# A nanobody on the helical face of a UPF0102 protein

The nanobody in this study covers a helical surface of the UPF0102 protein SAMN05421820_110175, together with neighboring loops and strands. The helix is rich in lysine at one end, then presents a phenylalanine and a stretch of mostly small or nonpolar side chains.

Target sequence: MALHNELGKRGEGIAREYLEDAGYRILNVNWKYARAEVDVIAEQGGKLIFVEVKTRTSIDYGHPEDFVDRKKEKQLEFASAAYIEMKNHQGEVRFDIIAIVFENKDLYKINHIEDAFWPS

Starting nanobody: QLQLVESGGGLVQPGGSLRLSCEASGFTVSNADTFWYRQAPGKQRELVAFIYDYDETGYADSVKGRFTISRDNAKNTVYLQMNSLRPEDTAIYYCVTLIYLNRRASLYWGKGTPVTVSS

Residues are numbered sequentially along each chain, not by an antibody scheme. All structures and binding outcomes described here are computed predictions, not measurements.

In the starting complex, the binder's Asp33, Asp53 and Glu56 form salt bridges with basic target residues, while its Phe35, Leu47, Phe50 and Tyr52 gather around target Phe78. CDR3 reaches along the helix toward the target's C-terminal loop. Each design is made from, and compared with, the working design, the best one up to that point.

## CDR2 and the basic patch

The first design has tryptophan in place of Asp53 and glutamine in place of Tyr54, and is predicted to destabilize the complex. Asp53 originally pairs with target Arg70 and Lys74, and Tyr54 lies against the same side chains. The variant cannot be placed reliably, so its contacts are unknown. Lost charge pairing and lost aromatic packing are both plausible causes.

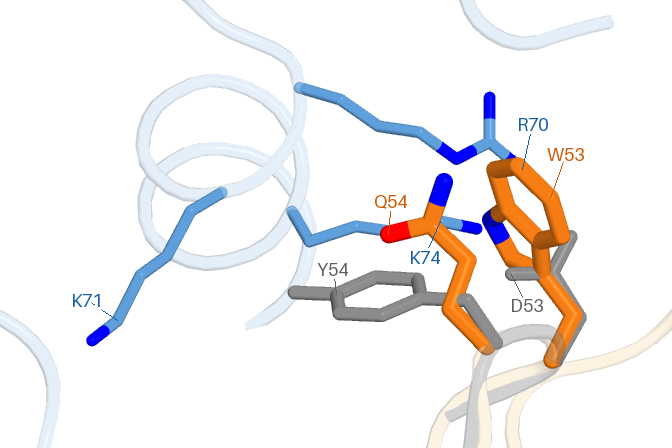
Trp53 and Gln54 (orange) in place of Asp53 and Tyr54 (gray), overlaid on the earlier pose beside target Arg70, Lys71 and Lys74 (blue). In every panel, a dashed line is a polar contact in that particular model; the text follows the consensus of the predictions, so the two can differ.

Glutamate in place of Asp53, with leucine in place of Thr57, is also predicted to destabilize the complex. No dependable binding geometry emerges, although the negative charge is preserved. The longer acid may fit target Arg70 and Lys74 poorly, or leucine may be unsuitable where Thr57 only grazes target Arg35.

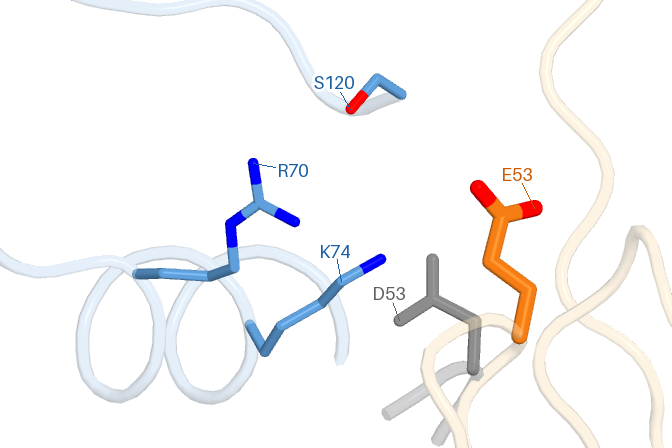
Glutamate in place of Asp53, with target Arg70, Lys74 and Ser120.

With proline in place of Asp53 and glycine in place of Glu56, the prediction is again a less stable complex. The replacements remove the acids that pair with target Arg70, Lys74 and Arg35, and the binder's position becomes uncertain. Proline restricts a backbone and glycine loosens it, so the loop's shape may suffer too. The starting sequence remains the working design.

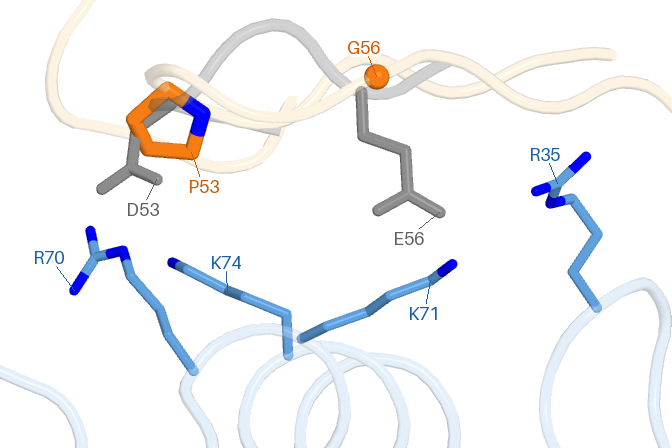
Pro53 and Gly56 in place of Asp53 and Glu56, overlaid on the earlier pose near target Arg35, Arg70, Lys71 and Lys74.

## The helix and its flanking loops

Isoleucine in place of Arg104, in CDR3, is predicted to leave stability about the same. Arg104 hydrogen-bonds to the backbone of target Gln90 and rests on Gly91, whereas isoleucine leans on target Glu92. One peripheral contact seems able to substitute for another, and the replacement is not retained.

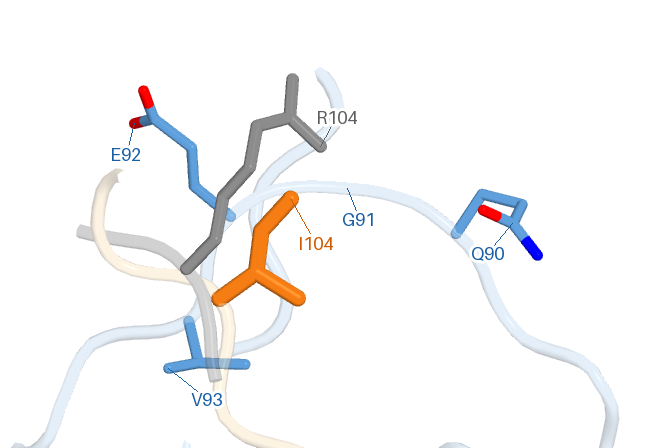
Isoleucine in place of Arg104, beside target Gln90, Gly91, Glu92 and Val93.

Arginine in place of Leu98, also in CDR3, is predicted to destabilize the complex. Leucine sits against target Ala81, while the arginine variant has no trustworthy placement. A long, charged side chain probably suits this spot poorly, since alanine's methyl group cannot replace the water that a charge sheds on burial.

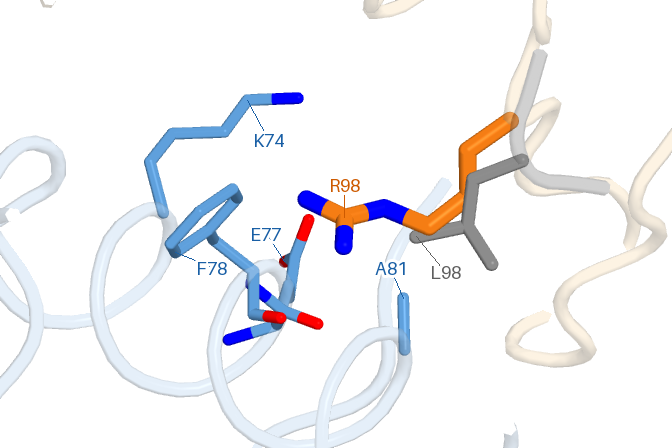
Arginine in place of Leu98, overlaid on the earlier pose with target Lys74, Glu77, Phe78 and Ala81.

A design with tyrosine in place of Glu56, in CDR2, gives a less stable predicted complex. The neutral ring cannot reproduce glutamate's salt bridge to target Arg35, and the model is too uncertain to assign new contacts. Because this replacement is made alone, it suggests more directly that the acid is useful.

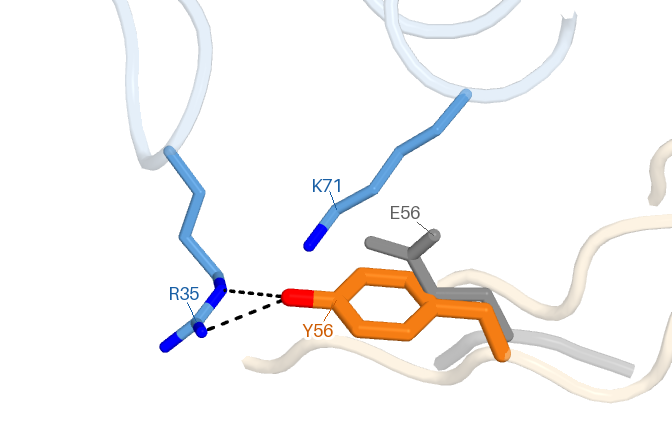
Tyrosine in place of Glu56, near target Arg35 and Lys71.

Proline in place of Ala105, in CDR3, is predicted to stabilize the complex. Alanine only brushes target Ile84 and Val93, whereas the proline ring settles against Ala81 and Ile84. It plausibly fills this nonpolar patch better while stiffening the loop.

The binder also shifts. Its Tyr37 now meets target Phe78, and its Leu98 meets Glu77 and Phe78. In exchange, binder Arg45 loses its salt bridge to Glu85, Leu47 leaves Phe78, and Tyr52 loses its hydrogen bond to the Lys74 backbone. This becomes the working design.

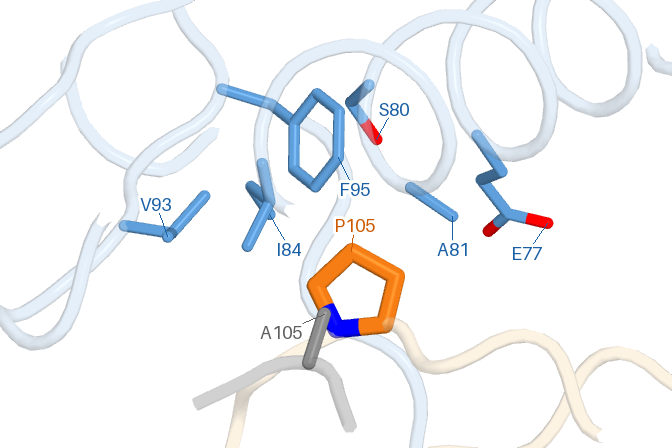
Proline in place of Ala105, among target Glu77, Ser80, Ala81, Ile84, Val93 and Phe95.

Tryptophan in place of Tyr52, in CDR2, is predicted to stabilize the complex greatly. In the shifted arrangement tyrosine lies only against target Lys74, but the larger indole spans Lys74, Gln75 and Phe78. That broader coverage of the helix is a likely source of the gain.

Elsewhere, binder Tyr37 hydrogen-bonds to target Tyr33, Leu47 returns to Phe78, and Glu56 pairs with Lys71, although Leu98 loses contact with Phe78. The working design now carries Trp52 and Pro105.

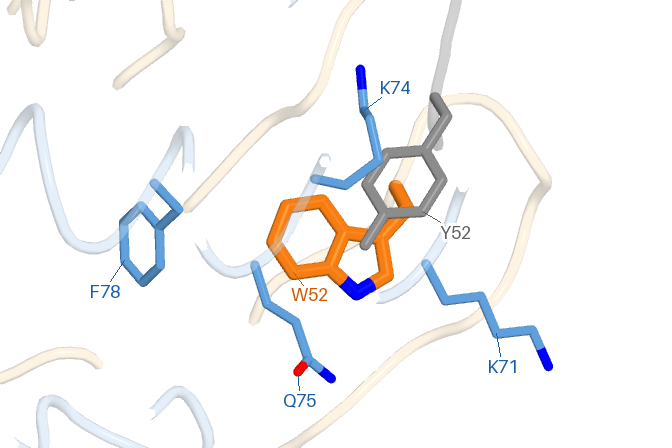
Tryptophan in place of Tyr52, with target Lys71, Lys74, Gln75 and Phe78.

## CDR3 between the helix and the C-terminal loop

Glycine in place of Arg103 makes little difference to predicted stability. Arginine forms a salt bridge with target Asp115 and lies against Trp118, while glycine keeps no lasting contact. These interactions may be worth little more than the cost of desolvating and immobilizing a flexible side chain. Arg103 stays.

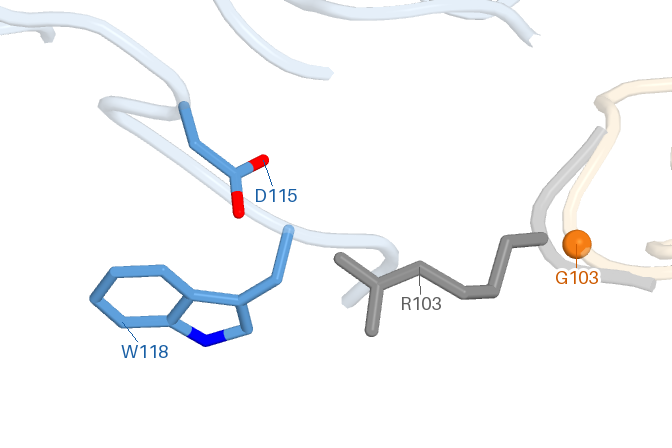
Glycine in place of Arg103, near target Asp115 and Trp118.

Combining glycine in place of Arg103 with phenylalanine in place of Leu107 is likewise predicted to be neutral. Gly103 again has no stable partner. Phe107 keeps leucine's contacts with target Phe78 and Ala81 and adds Ala82, and binder Asp33 is no longer close to the like charge of target Glu77. Since Gly103 alone changes little, the larger ring appears to add little. Neither replacement is kept.

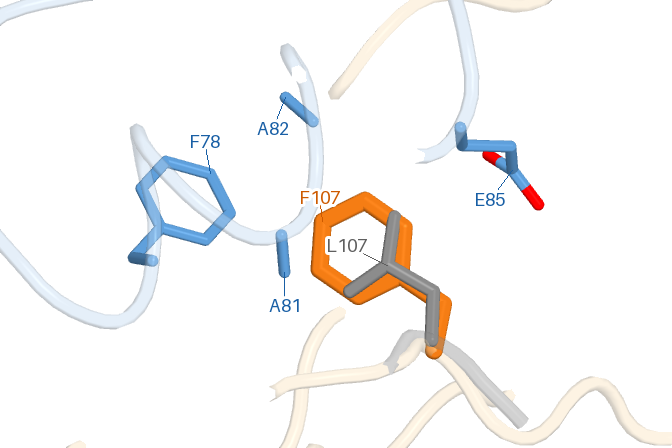
Phenylalanine in place of Leu107, with target Phe78, Ala81, Ala82 and Glu85.

## Around target Lys74 and Phe78

Methionine in place of Asp53 is predicted to destabilize the complex. Methionine still touches target Lys74 but cannot form aspartate's salt bridges with Arg70 and Lys74. Binder Leu98 regains Phe78 and Asp33 moves clear of Glu77, evidently without making up the loss. This single replacement supports a preference for aspartate, consistent with the earlier paired replacements.

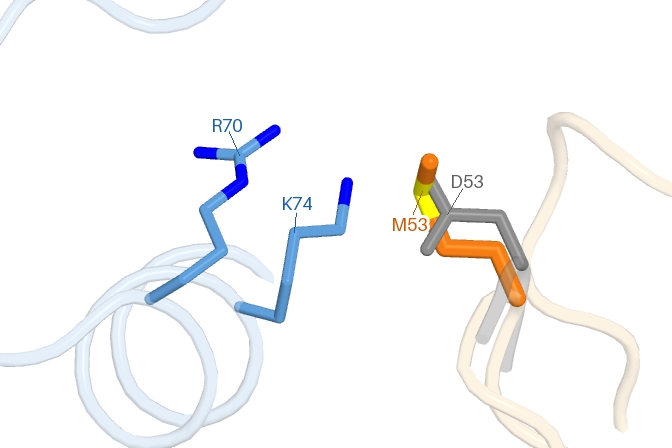
Methionine in place of Asp53, beside target Arg70 and Lys74.

Tryptophan in place of Phe35 in CDR1, with tyrosine in place of Gly58 in CDR2, is predicted to destabilize the complex severely. Trp35 retains the contact with target Phe78, and Tyr58 lies against Ala34 and Arg35, where glycine scarcely reaches Arg35. Binder Phe50, Leu98 and Pro105 also gain contacts.

However, binder Leu47 and Leu107 both lose Phe78, and Tyr59 loses a backbone hydrogen bond to Arg35. Added bulk may disturb the fit around Phe78, though neither replacement can be blamed alone.

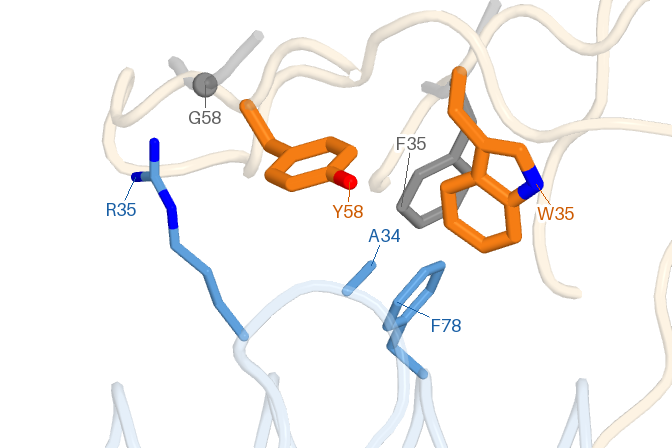
Tryptophan in place of Phe35 and tyrosine in place of Gly58, with target Ala34, Arg35 and Phe78.

## The rim near target Glu77 and Pro119

With histidine in place of Tyr100, predicted stability is essentially unchanged. Histidine preserves the hydrogen bond and packing with target Glu77 but gives up Pro119. Binder Leu98 gains Phe78, Pro105 gains Glu77, and Asp33 is no longer near Glu77. These changes may offset one another, and the replacement is not carried forward.

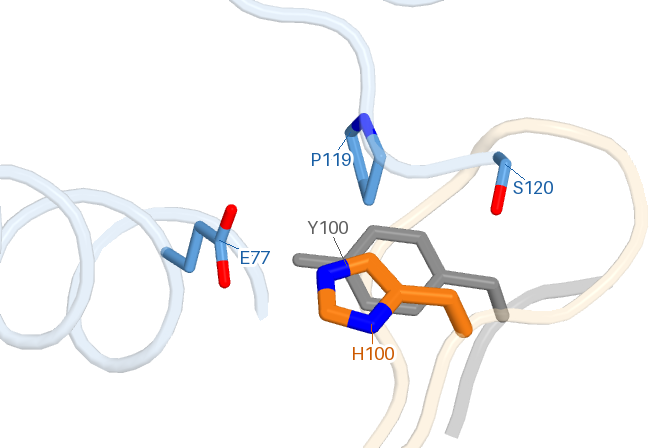
Histidine in place of Tyr100, near target Glu77, Pro119 and Ser120.

Leucine in place of Phe50, together with glycine in place of Tyr100, is predicted to stabilize the complex. At this stage neither residue at binder position 50, in CDR2, holds a steady target contact. Gly100 gives up tyrosine's hydrogen bond and packing and only skims target Pro119 and Ser120.

Meanwhile, binder Pro105 gains Glu77 and Pro119, Leu98 gains Phe78, Asp33 clears Glu77, and Arg104 loses its packing against Gln90. Removing the tyrosine ring may let CDR3 settle more closely, but Leu50 could also contribute indirectly. Both replacements enter the working design.

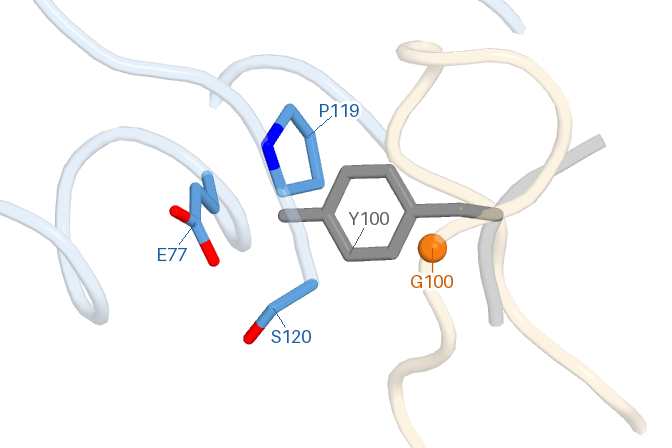
Glycine in place of Tyr100, with target Glu77, Pro119 and Ser120.

Aspartate in place of Gly100 is predicted neither to stabilize nor to destabilize the complex appreciably. It finds no persistent partner, while binder Arg104 loses target Val93 and Pro105 loses Ser80 and Pro119. The contacts do not explain why these losses cost so little. Glycine is retained, though it does not appear essential.

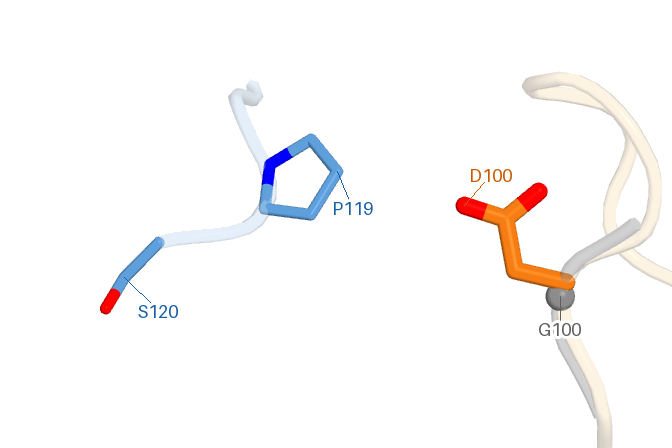
Aspartate in place of Gly100, beside target Pro119 and Ser120.

## The central turns of the helix

Methionine in place of Trp52 yields a far less stable predicted complex. Of tryptophan's partners, target Lys74, Gln75 and Phe78, methionine keeps only Lys74, and the salt bridge from binder Glu56 to Lys71 disappears. Like tyrosine in the shifted arrangement, it seems to lack the breadth to span adjacent helical turns.

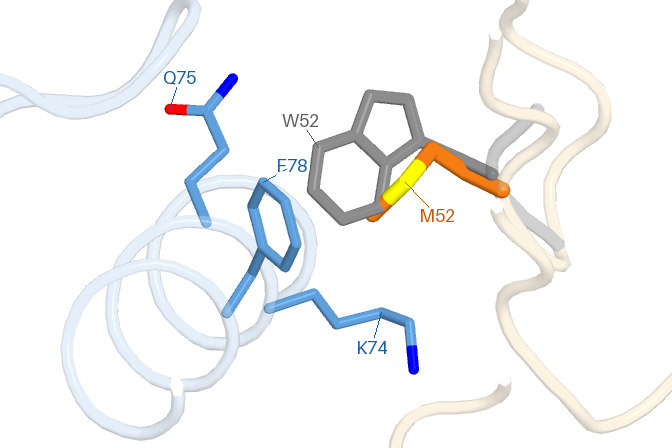
Methionine in place of Trp52, with target Lys74, Gln75 and Phe78.

Valine in place of Leu98, with proline in place of Ser106, is predicted to destabilize the complex greatly. Leu98 rests against target Glu77 and Phe78, and Ser106 lightly touches Ala81, but the variant has no reliable orientation. Valine may be too short, or a proline directly after Pro105 may distort CDR3. The two effects cannot be separated.

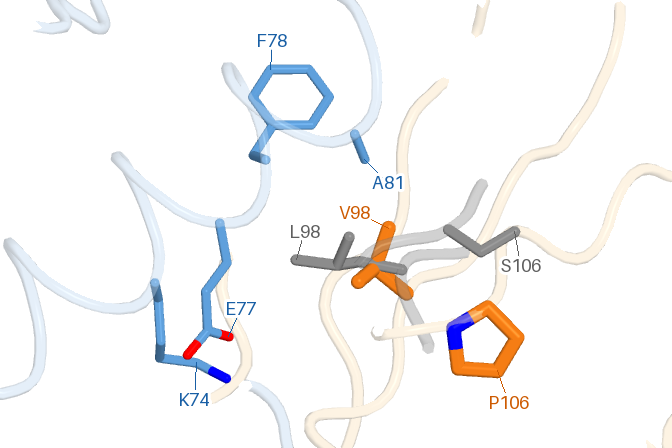
Val98 and Pro106 in place of Leu98 and Ser106, overlaid on the earlier pose with target Lys74, Glu77, Phe78 and Ala81.

## The interface as a whole

The best design of the series carries Leu50, Trp52, Gly100 and Pro105. Its interface is modelled with confidence, and its complex is predicted to be far more stable than the starting one.

Final nanobody: QLQLVESGGGLVQPGGSLRLSCEASGFTVSNADTFWYRQAPGKQRELVALIWDYDETGYADSVKGRFTISRDNAKNTVYLQMNSLRPEDTAIYYCVTLIGLNRRPSLYWGKGTPVTVSS

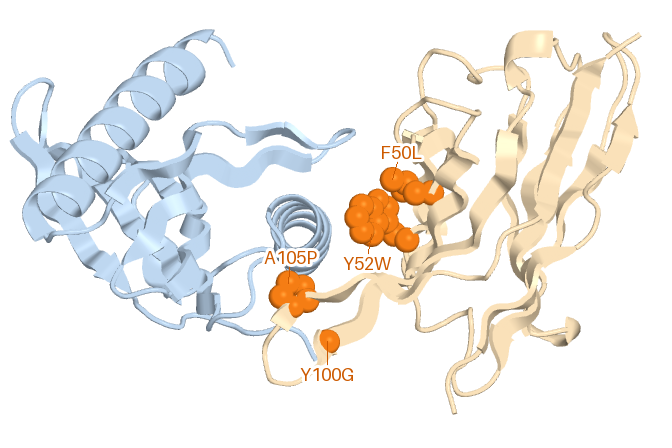
The whole final complex, with the target pale blue, the binder pale orange and the side chains that differ from the start as orange spheres.

The predictions favor a binder that fits closely along the helix. A broad tryptophan at position 52 covers target Lys74, Gln75 and Phe78, and a compact proline at 105 occupies the patch around Ala81 and Ile84. The binder's nonpolar Phe35, Leu47, Leu98 and Leu107 enclose Phe78. At the basic end, the favored residues are aspartate at 53 and glutamate at 56, which in the final model pair with target Lys74 and Lys71, respectively.

Binder positions 100, 103 and 104 are more permissive, even where a hydrogen bond or salt bridge is lost. The predictions argue against removing the CDR2 acids, narrowing the side chain at 52 or placing arginine at 98. They also disfavor added bulk at 35 and 58 together, and valine at 98 combined with proline at 106.